The target was NFA_55110, a UPF0301 family protein from Nocardia farcinica. Its site spanned several β-strands, the neighbouring loops and a short helical stretch, with nonpolar side chains lying among charged ones.

Target sequence: MARADDPDERKTQGGHGDRRRREFRGGEQVVRAGTLLLAATDLTEPTFRRSVVYIMEHNDSGSLGVVINRPSETSLADVLPRWSALAADPGTLYFGGPVKRDAALCLGTLKVGASTAGVPGLRRIDGRVVLVDLAADPERIAPLVEGIRVFAGYAGWTFGQLEGELDNEDWIVLSALPTDPISAARPDLWADVLRRQPLPMSLLATHPIEVERN

The starting design was an 82-residue minibinder: QSRREDLDDPNSPWALSFSGFVALLMDYAIDDLGFTKEETEQVEKEFDELAERLGGIEGLDDIEQLEIFIKFFKQKIKEHNQ

The predicted pose of the binder on its target:
């Protein structure tokens, strides 16, 4: 394709390439459950522009994640009233990505020290981040979590696809905080995540917002 | 085992469909709003009739279907409380 990958940049992988990958860290250069992908500033495709993706799984079959900064107008109190008290602000459904918009999944953040042992309806993703079975009893889940968030759809990559996008520098790769999937940050979780990083990366947070589409 | 497979499985507890939302809302109606099972069955029947009058809703995505159902169900709650 016509993208001008500078061959010198790619071919500096000897000593310099290794150091450049590590210099992007505020976290890890390896994608895994608990990684954030932040859309690079030149990623303008509407589905993912200025998105923050939480990676739930990365393996030889591909990758699975949810966009965590795209709230909808649909109130959780209307669609899942028994769960709405546990919902992190703003208390709406979120758009999790373009795949399987006919399915919703629920992420939660466990309280520090909470145990999932013997509690049906929770599955760990990474550290304190869990999947929540929405058919489970909210009263049993409520004391264990700081909050939940429900996402319609998800983002998926087939084998090799994400690695190709990383080679094209489409994504900034960072580690998530345990509460990022339930973050109340608006309008701009993307910038807030970058502000947490050391200079010079935090300067990217000054990149202006454009009108976002849901 | 794979989380991808969990989300693609229609019987998975980790992925909730439109019919799953409706089922949970009918449980809520019974447990919290004082509906009987017969009343929730009537609500679902009346919704099916509404969907037919709208020309079918199967072509809409599940969030759109859910929004139509919620508007309808709020009206049924008002009628039940009268």
């Amino acid at each position: 394709m016509a993208r001008a990958d500078d061959p010198d940049e790619r071919k500096t992988q000897g000593g310099h390439g290794d150091r450049r990958r590590r210099e992007f860290r505020g976290g890890e250069q390896v994608v895994r459950a608990g990684t954030l992908l932040l859309a690079a500033t030149d990623l303008t495709e509407p589905t993912f522009r200025r998105s923050v993706v939480y990676i739930m799984e990365h393996n030889d079959s591909g990758s699975l994640g949810v966009v965590i900064n795209r709230p909808s107008e649909t109130s959780l109190a209307d669609v899942l009233p028994r769960w709405s008290a546990l919902a992190a602000d703003p208390g709406t459904l979120y758009f999790g990505g373009p795949v399987k918009r006919d399915a919703a999944l629920c992420l939660g953040t466990l309280k520090v020290g909470a145990s999932t042992a013997g509690v049906p309806g929770l599955r760990r993703i990474d550290g304190r981040v869990v999947l929540v079975d929405l058919a489970a009893d909210p009263e049993r889940i409520a004391p264990l979590v700081e909050g939940i968030r429900v996402f319609a759809g998800y983002a998926g990559w087939t084998f090799g696809q994400l690695e190709g996008e990383l080679d094209n520098e489409d994504w900034i790769v960072l580690s998530a905080l345990p509460t990022d999937p339930i973050s109340a940050a608006r309008p701009d979780l993307w910038a807030d995540v970058l502000r947490r990083q050391p200079l010079p990366m935090s300067l990217l947070a000054t990149h202006p917002i454009e009108v976002e589409r849901n | 085992q794979s989380r991808r497979e969990d989300l693609d499985d229609p019987n998975s507890p980790w992925a909730l469909s439109f019919s799953g939302f409706v089922a949970l809302l009918m449980d809520y109606a019974i447990d919290d709003l004082g509906f009987t099972k017969e009343e929730t069955e009537q609500v679902e029947k009346e919704f099916d009739e509404l969907a037919e009058r709208l020309g079918g809703i199967e072509g809409l995505d599940d969030i759109e279907q859910l929004e139509i159902f919620i508007k309808f169900f709020k009206q049924k709650i008002k009628e039940h409380n009268q």

Nothing here was measured: the structures were predicted, and every effect on binding reflects a model's assessment of the interface. Each round mutated the baseline, the best design up to that point, and was compared with it.

Round 1 made L25Q in the binder's second helix, where Leu25 lay against the target's Val79 and Pro81. The variant was predicted to bind far more weakly. It could not be placed reliably on the target, probably because a polar amide is a poor partner for that nonpolar patch.

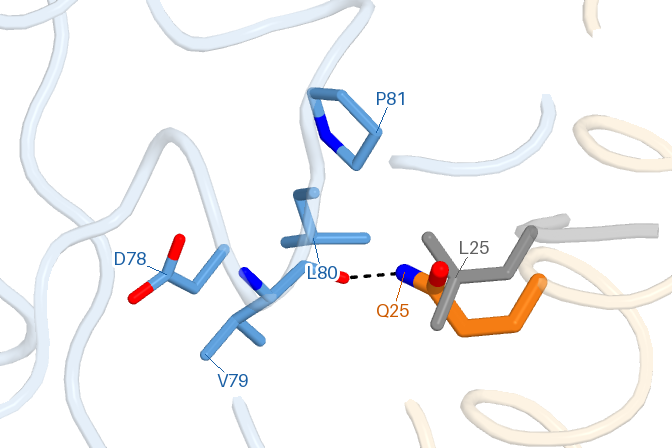
L25Q beside target Val79 and Pro81, with the old side chain in gray, the new one in orange and target residues in blue. Here and below, any dashes link polar atoms that lie close in one sampled model; some don't hold up in repeat predictions, and the text doesn't count them.

Round 2 tried P13H, replacing a loop proline that rested on target Asp133. The modelled interaction was essentially unchanged, and the baseline stayed. The binder shifted, with His13 only grazing target Leu105 and Leu131, while its N-terminal end traded old contacts for new ones, perhaps of similar worth.

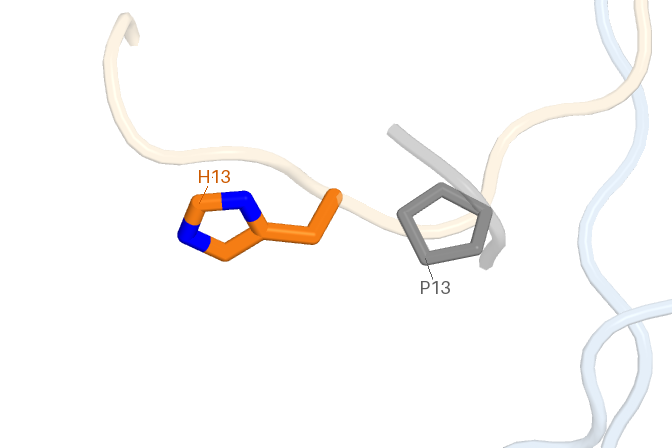
P13H, with the old binder superimposed on the new pose and no target residue near enough to draw.

Round 3 combined P13K+I70W, changing that proline along with Ile70, which touched target Asp78 and Val79 from the binder's fourth helix. Predicted binding became far weaker, and no dependable arrangement emerged. Tryptophan may have been too bulky there, though its effect could not be separated from the lysine's.

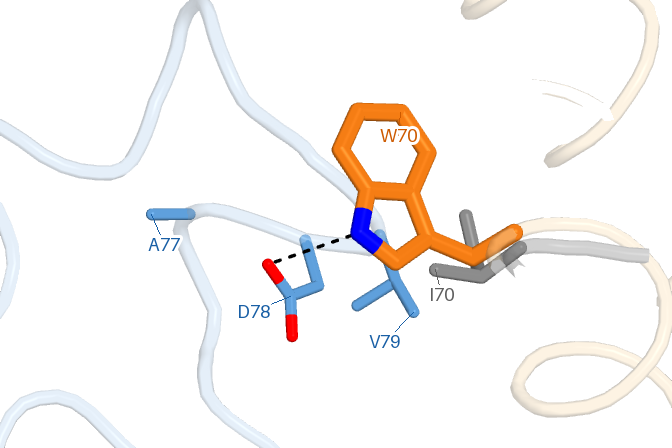
I70W beside target Ala77, Asp78 and Val79.

Round 4 made L16V+Y28W. Binder Leu16 formed a backbone hydrogen bond with target Ala104 and leaned on target Leu134, while binder Tyr28 covered target Pro81. The modelled interaction got weaker. Both replacements kept those contacts, and Trp28 also reached target Arg82, but binder Phe21 slipped off target Val79. The new shapes may have disturbed nearby packing, with either mutation responsible.

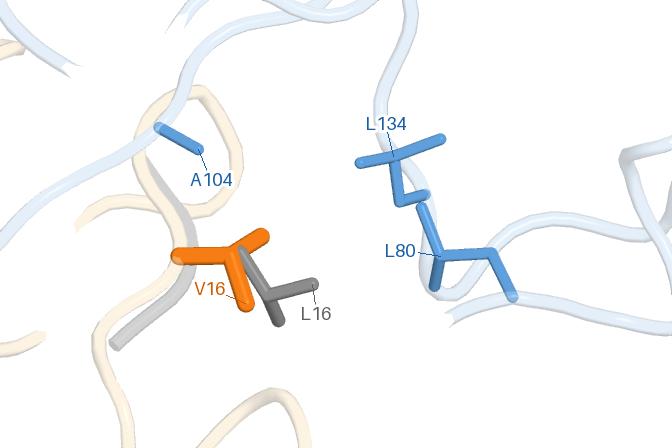
L16V among target Leu80, Ala104 and Leu134.

Round 5 tested I70M, at the isoleucine lying on target Asp78 and Val79. This design was predicted to bind more weakly. Methionine touched the same residues, so the contacts offered no explanation, although a flexible side chain generally costs more to hold in place.

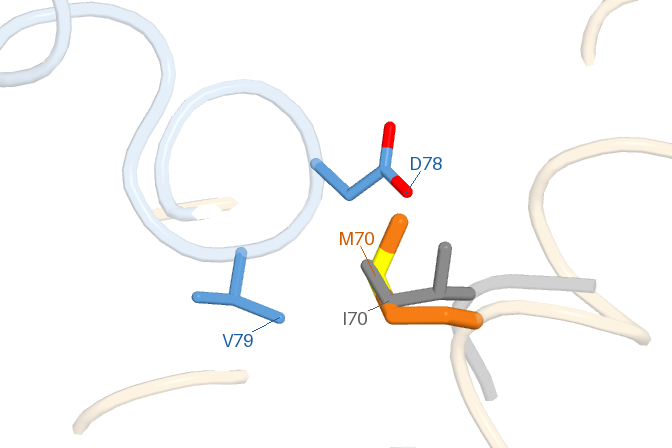
I70M next to target Asp78 and Val79.

Round 6 paired S2Y+L16N. Binder Ser2 had only brushed target Glu57, and Leu16 had engaged target Ala104 and Leu134. The modelled interaction became far weaker. Tyr2 reached target Met56, Leu64 and Leu131, while neighbouring binder Arg3 lost contacts. Asn16 kept the backbone bond but no longer touched target Leu134. Losing that nonpolar contact was a plausible cause, as was the rearrangement around the tyrosine.

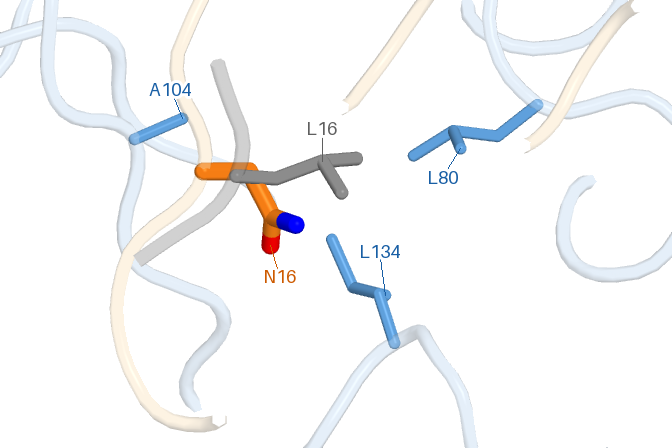
L16N among target Leu80, Ala104 and Leu134.

Round 7 made I70L, again opposite target Asp78 and Val79. The variant was predicted to bind far more weakly. Leucine retained those partners, but binder Ile63 lost touch with target Ala152. Together with the methionine result, this suggested that isoleucine's β-branched shape helped seat the helix in a way that hydrophobicity alone did not.

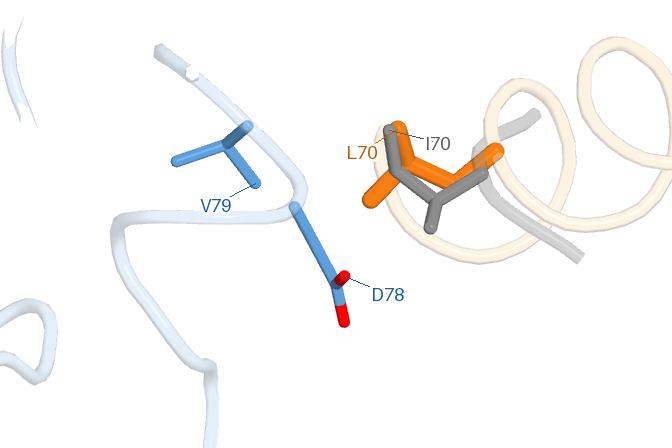
I70L next to target Asp78 and Val79.

Round 8 introduced W14V. From a binder loop, Trp14 spread across target Gly121, Leu122, Arg123, Leu131, Val132 and Asp133. The modelled interaction got far weaker, and the binder's position became uncertain. Valine was presumably too small to cover the surface that the broad indole ring had spanned.

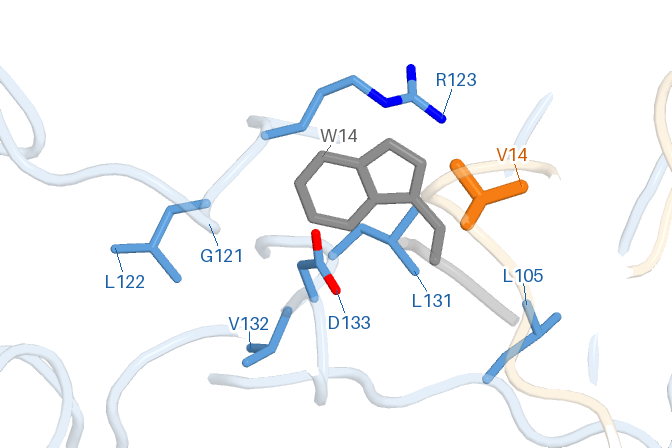
W14V facing target Leu105, Gly121 to Arg123 and Leu131 to Asp133.

Round 9 joined P13H+Y28L, altering the residues that met target Asp133 and Pro81, respectively. Binding was predicted to be far weaker, with no trustworthy placement. Since P13H alone had been neutral, suspicion fell on Y28L. Aromatic rings stack well against proline, and leucine has no such flat face.

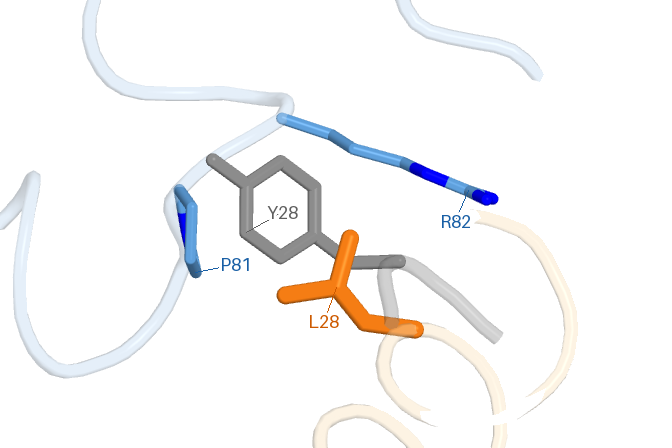
Y28L beside target Pro81 and Arg82.

Round 10 tried W14T, at the tryptophan lying over target Arg123, Leu131 and their neighbours. This variant was also predicted to bind far more weakly and had no well-defined position. Threonine is about the size of valine but polar, so their shared outcome pointed to the missing ring as the cause.

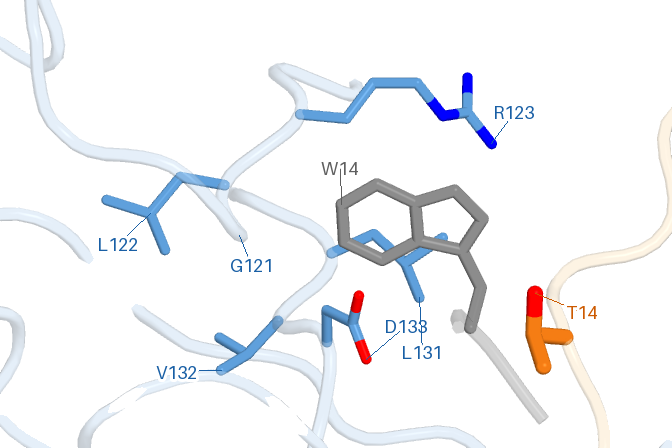
W14T facing target Gly121 to Arg123 and Leu131 to Asp133.

Round 11 made R3L in the binder's first helix. Arg3 had hydrogen-bonded to the backbone of target Met56, Arg124 and Ile125, and lain against Met56, Glu57 and Ile125. The design was predicted to bind more tightly and became the baseline. Leu3 stayed against target Met56 and Glu57, kept its backbone bond to Glu57, and reached target Leu64, Arg123 and Leu131. This largely nonpolar part of the sheet probably suited leucine better than a charged group that is costly to remove from water.

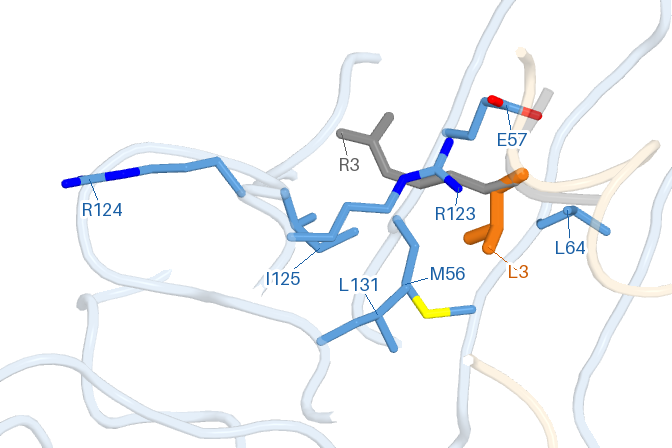
R3L among target Met56, Glu57, Leu64, Arg123, Ile125 and Leu131.

Round 12 added D32A+D62W to the R3L baseline. Binder Asp32 had formed a salt bridge with target Arg82, and binder Asp62 had touched target Arg101 and Asp102, with a backbone bond to the former. Predicted binding was about the same, so neither mutation was kept. Ala32 gave up the salt bridge, whereas Trp62 extended to target Ala104 and Ala152 and hydrogen-bonded to the backbone of target Asp102. A gain may have cancelled a loss, or both may have mattered little.

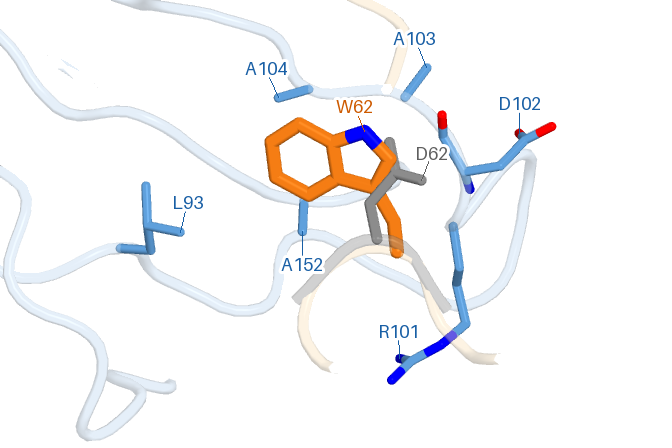
D62W near target Leu93, Arg101 to Ala104 and Ala152.

Round 13 tested D6E+W14H. Binder Asp6 paired with target Arg123, beside the surface covered by binder Trp14. The modelled interaction got far weaker. Glu6 preserved the salt bridge, but His14 reached only target Arg123, Leu131 and Asp133. The smaller ring was the likelier cause, given the other replacements of Trp14, although D6E was not tested alone.

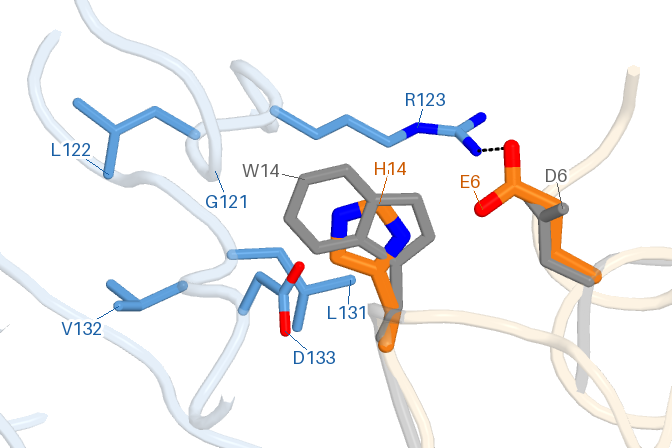
D6E+W14H with target Gly121 to Arg123 and Leu131 to Asp133.

Round 14 made A15W, at a loop alanine that just skimmed target Ala103 and Ala104. The variant was predicted to bind slightly more tightly, and A15W joined R3L in the baseline. Trp15 settled against target Ala103, probably burying a little more surface, while elsewhere binder Asp31 lost its salt bridge to target Arg82.

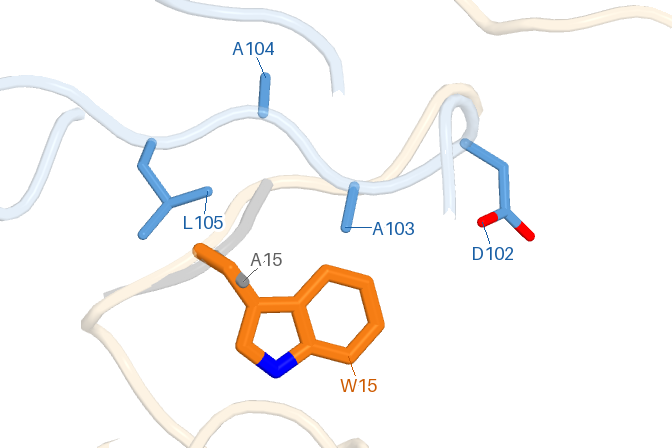
A15W alongside target Asp102 to Leu105.

Round 15 tried L16W, at the leucine that bonded to target Ala104 and rested on target Leu134. The modelled interaction got weaker. Trp16 kept both contacts and added target Ala135, but binder Leu24 and Leu25 came away from target Leu134 and Val79, respectively. The larger ring may have nudged the second helix out of position.

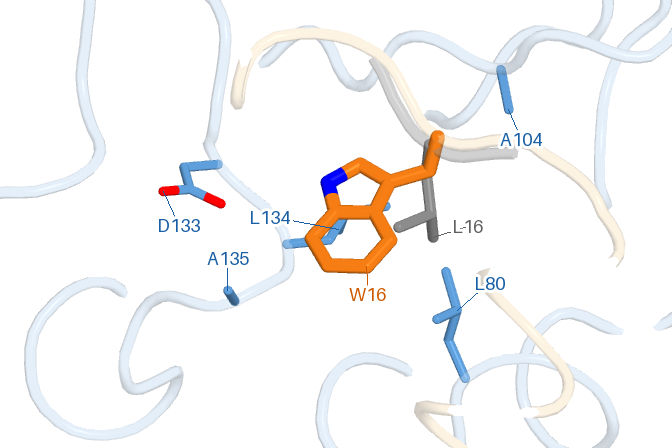
L16W among target Leu80, Ala104, Leu134 and Ala135.

Round 16 introduced R4D. Binder Arg4 had hydrogen-bonded to the backbone of target Ser63 and Trp157, touched target Leu64, and bonded through its own backbone to target Glu57. Predicted binding hardly moved, and the baseline kept arginine. Asp4 retained only the Glu57 bond. Either the arginine side chain contributed little, or salt bridges regained between binder Asp31 and Asp32 and target Arg82 compensated.

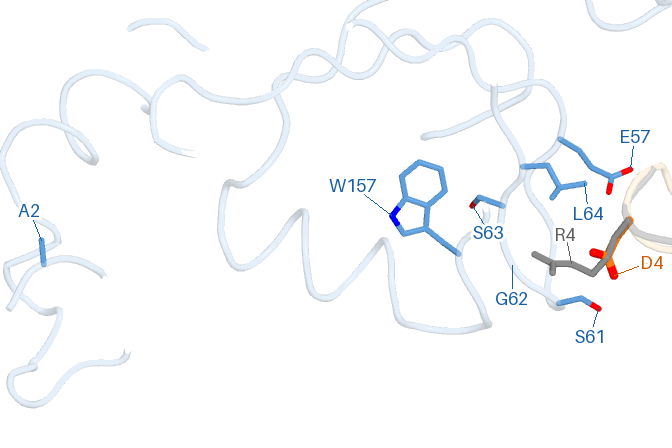
R4D near target Glu57, Ser63, Leu64 and Trp157.

Round 17 combined D62L+E67N in the fourth helix. Binder Asp62 lay against target Arg101 and Asp102, and binder Glu67 touched and hydrogen-bonded to target Thr74. The modelled interaction got slightly stronger, and both mutations were kept. Leu62 held the backbone bond to target Arg101 and contacted target Asp102, Ala103 and Ala104, while Asn67 preserved the bond to Thr74. Replacing a negative charge beside target Asp102 with a nonpolar group may have helped, but neither mutation was tested alone.

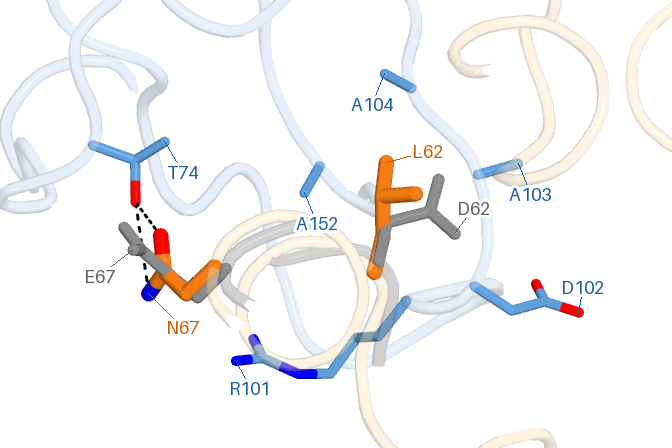
D62L+E67N with target Thr74, Arg101 to Ala104 and Ala152.

The best design of the series carried R3L+A15W+D62L+E67N and was predicted to bind far more tightly than the start.

Its sequence: QSLREDLDDPNSPWWLSFSGFVALLMDYAIDDLGFTKEETEQVEKEFDELAERLGGIEGLDLIEQLNIFIKFFKQKIKEHNQ

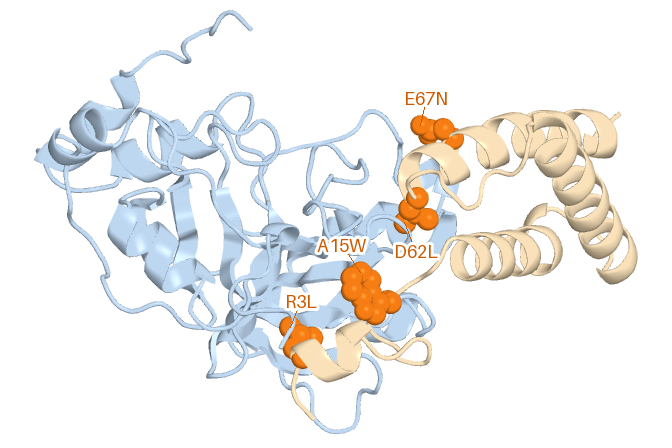
The final complex, with the target in pale blue, the binder in pale orange and side chains that differ from the start as orange spheres.

Overall, the predictions favored a binder that covered this target's nonpolar patches with closely fitting side chains. Against the sheet, that meant leucine at binder position 3 and tryptophan at 14. Along the target loop around Ala103, they slightly favored tryptophan at binder position 15, and leucine at 62 when accompanied by asparagine at 67. Leucine remained the preferred residue at binder position 16, where it combined a backbone bond to target Ala104 with packing against target Leu134. Around target Val79 and Pro81, the preferred binder residues were leucine at 25, isoleucine at 70 and, less certainly, tyrosine at 28. Salt bridges from binder Asp6, Asp61 and Lys74 to target Arg123, Arg101 and Asp78, respectively, accompanied this packing, though their worth was not isolated.

The predictions argued against shrinking binder Trp14, making position 25 polar, or exchanging Ile70 even for a similar hydrophobic residue. Binder positions 4 and 13 each tolerated a substitution. Extra bulk was no dependable route to tighter predicted binding, since a larger side chain could gain contacts while its neighbours lost theirs.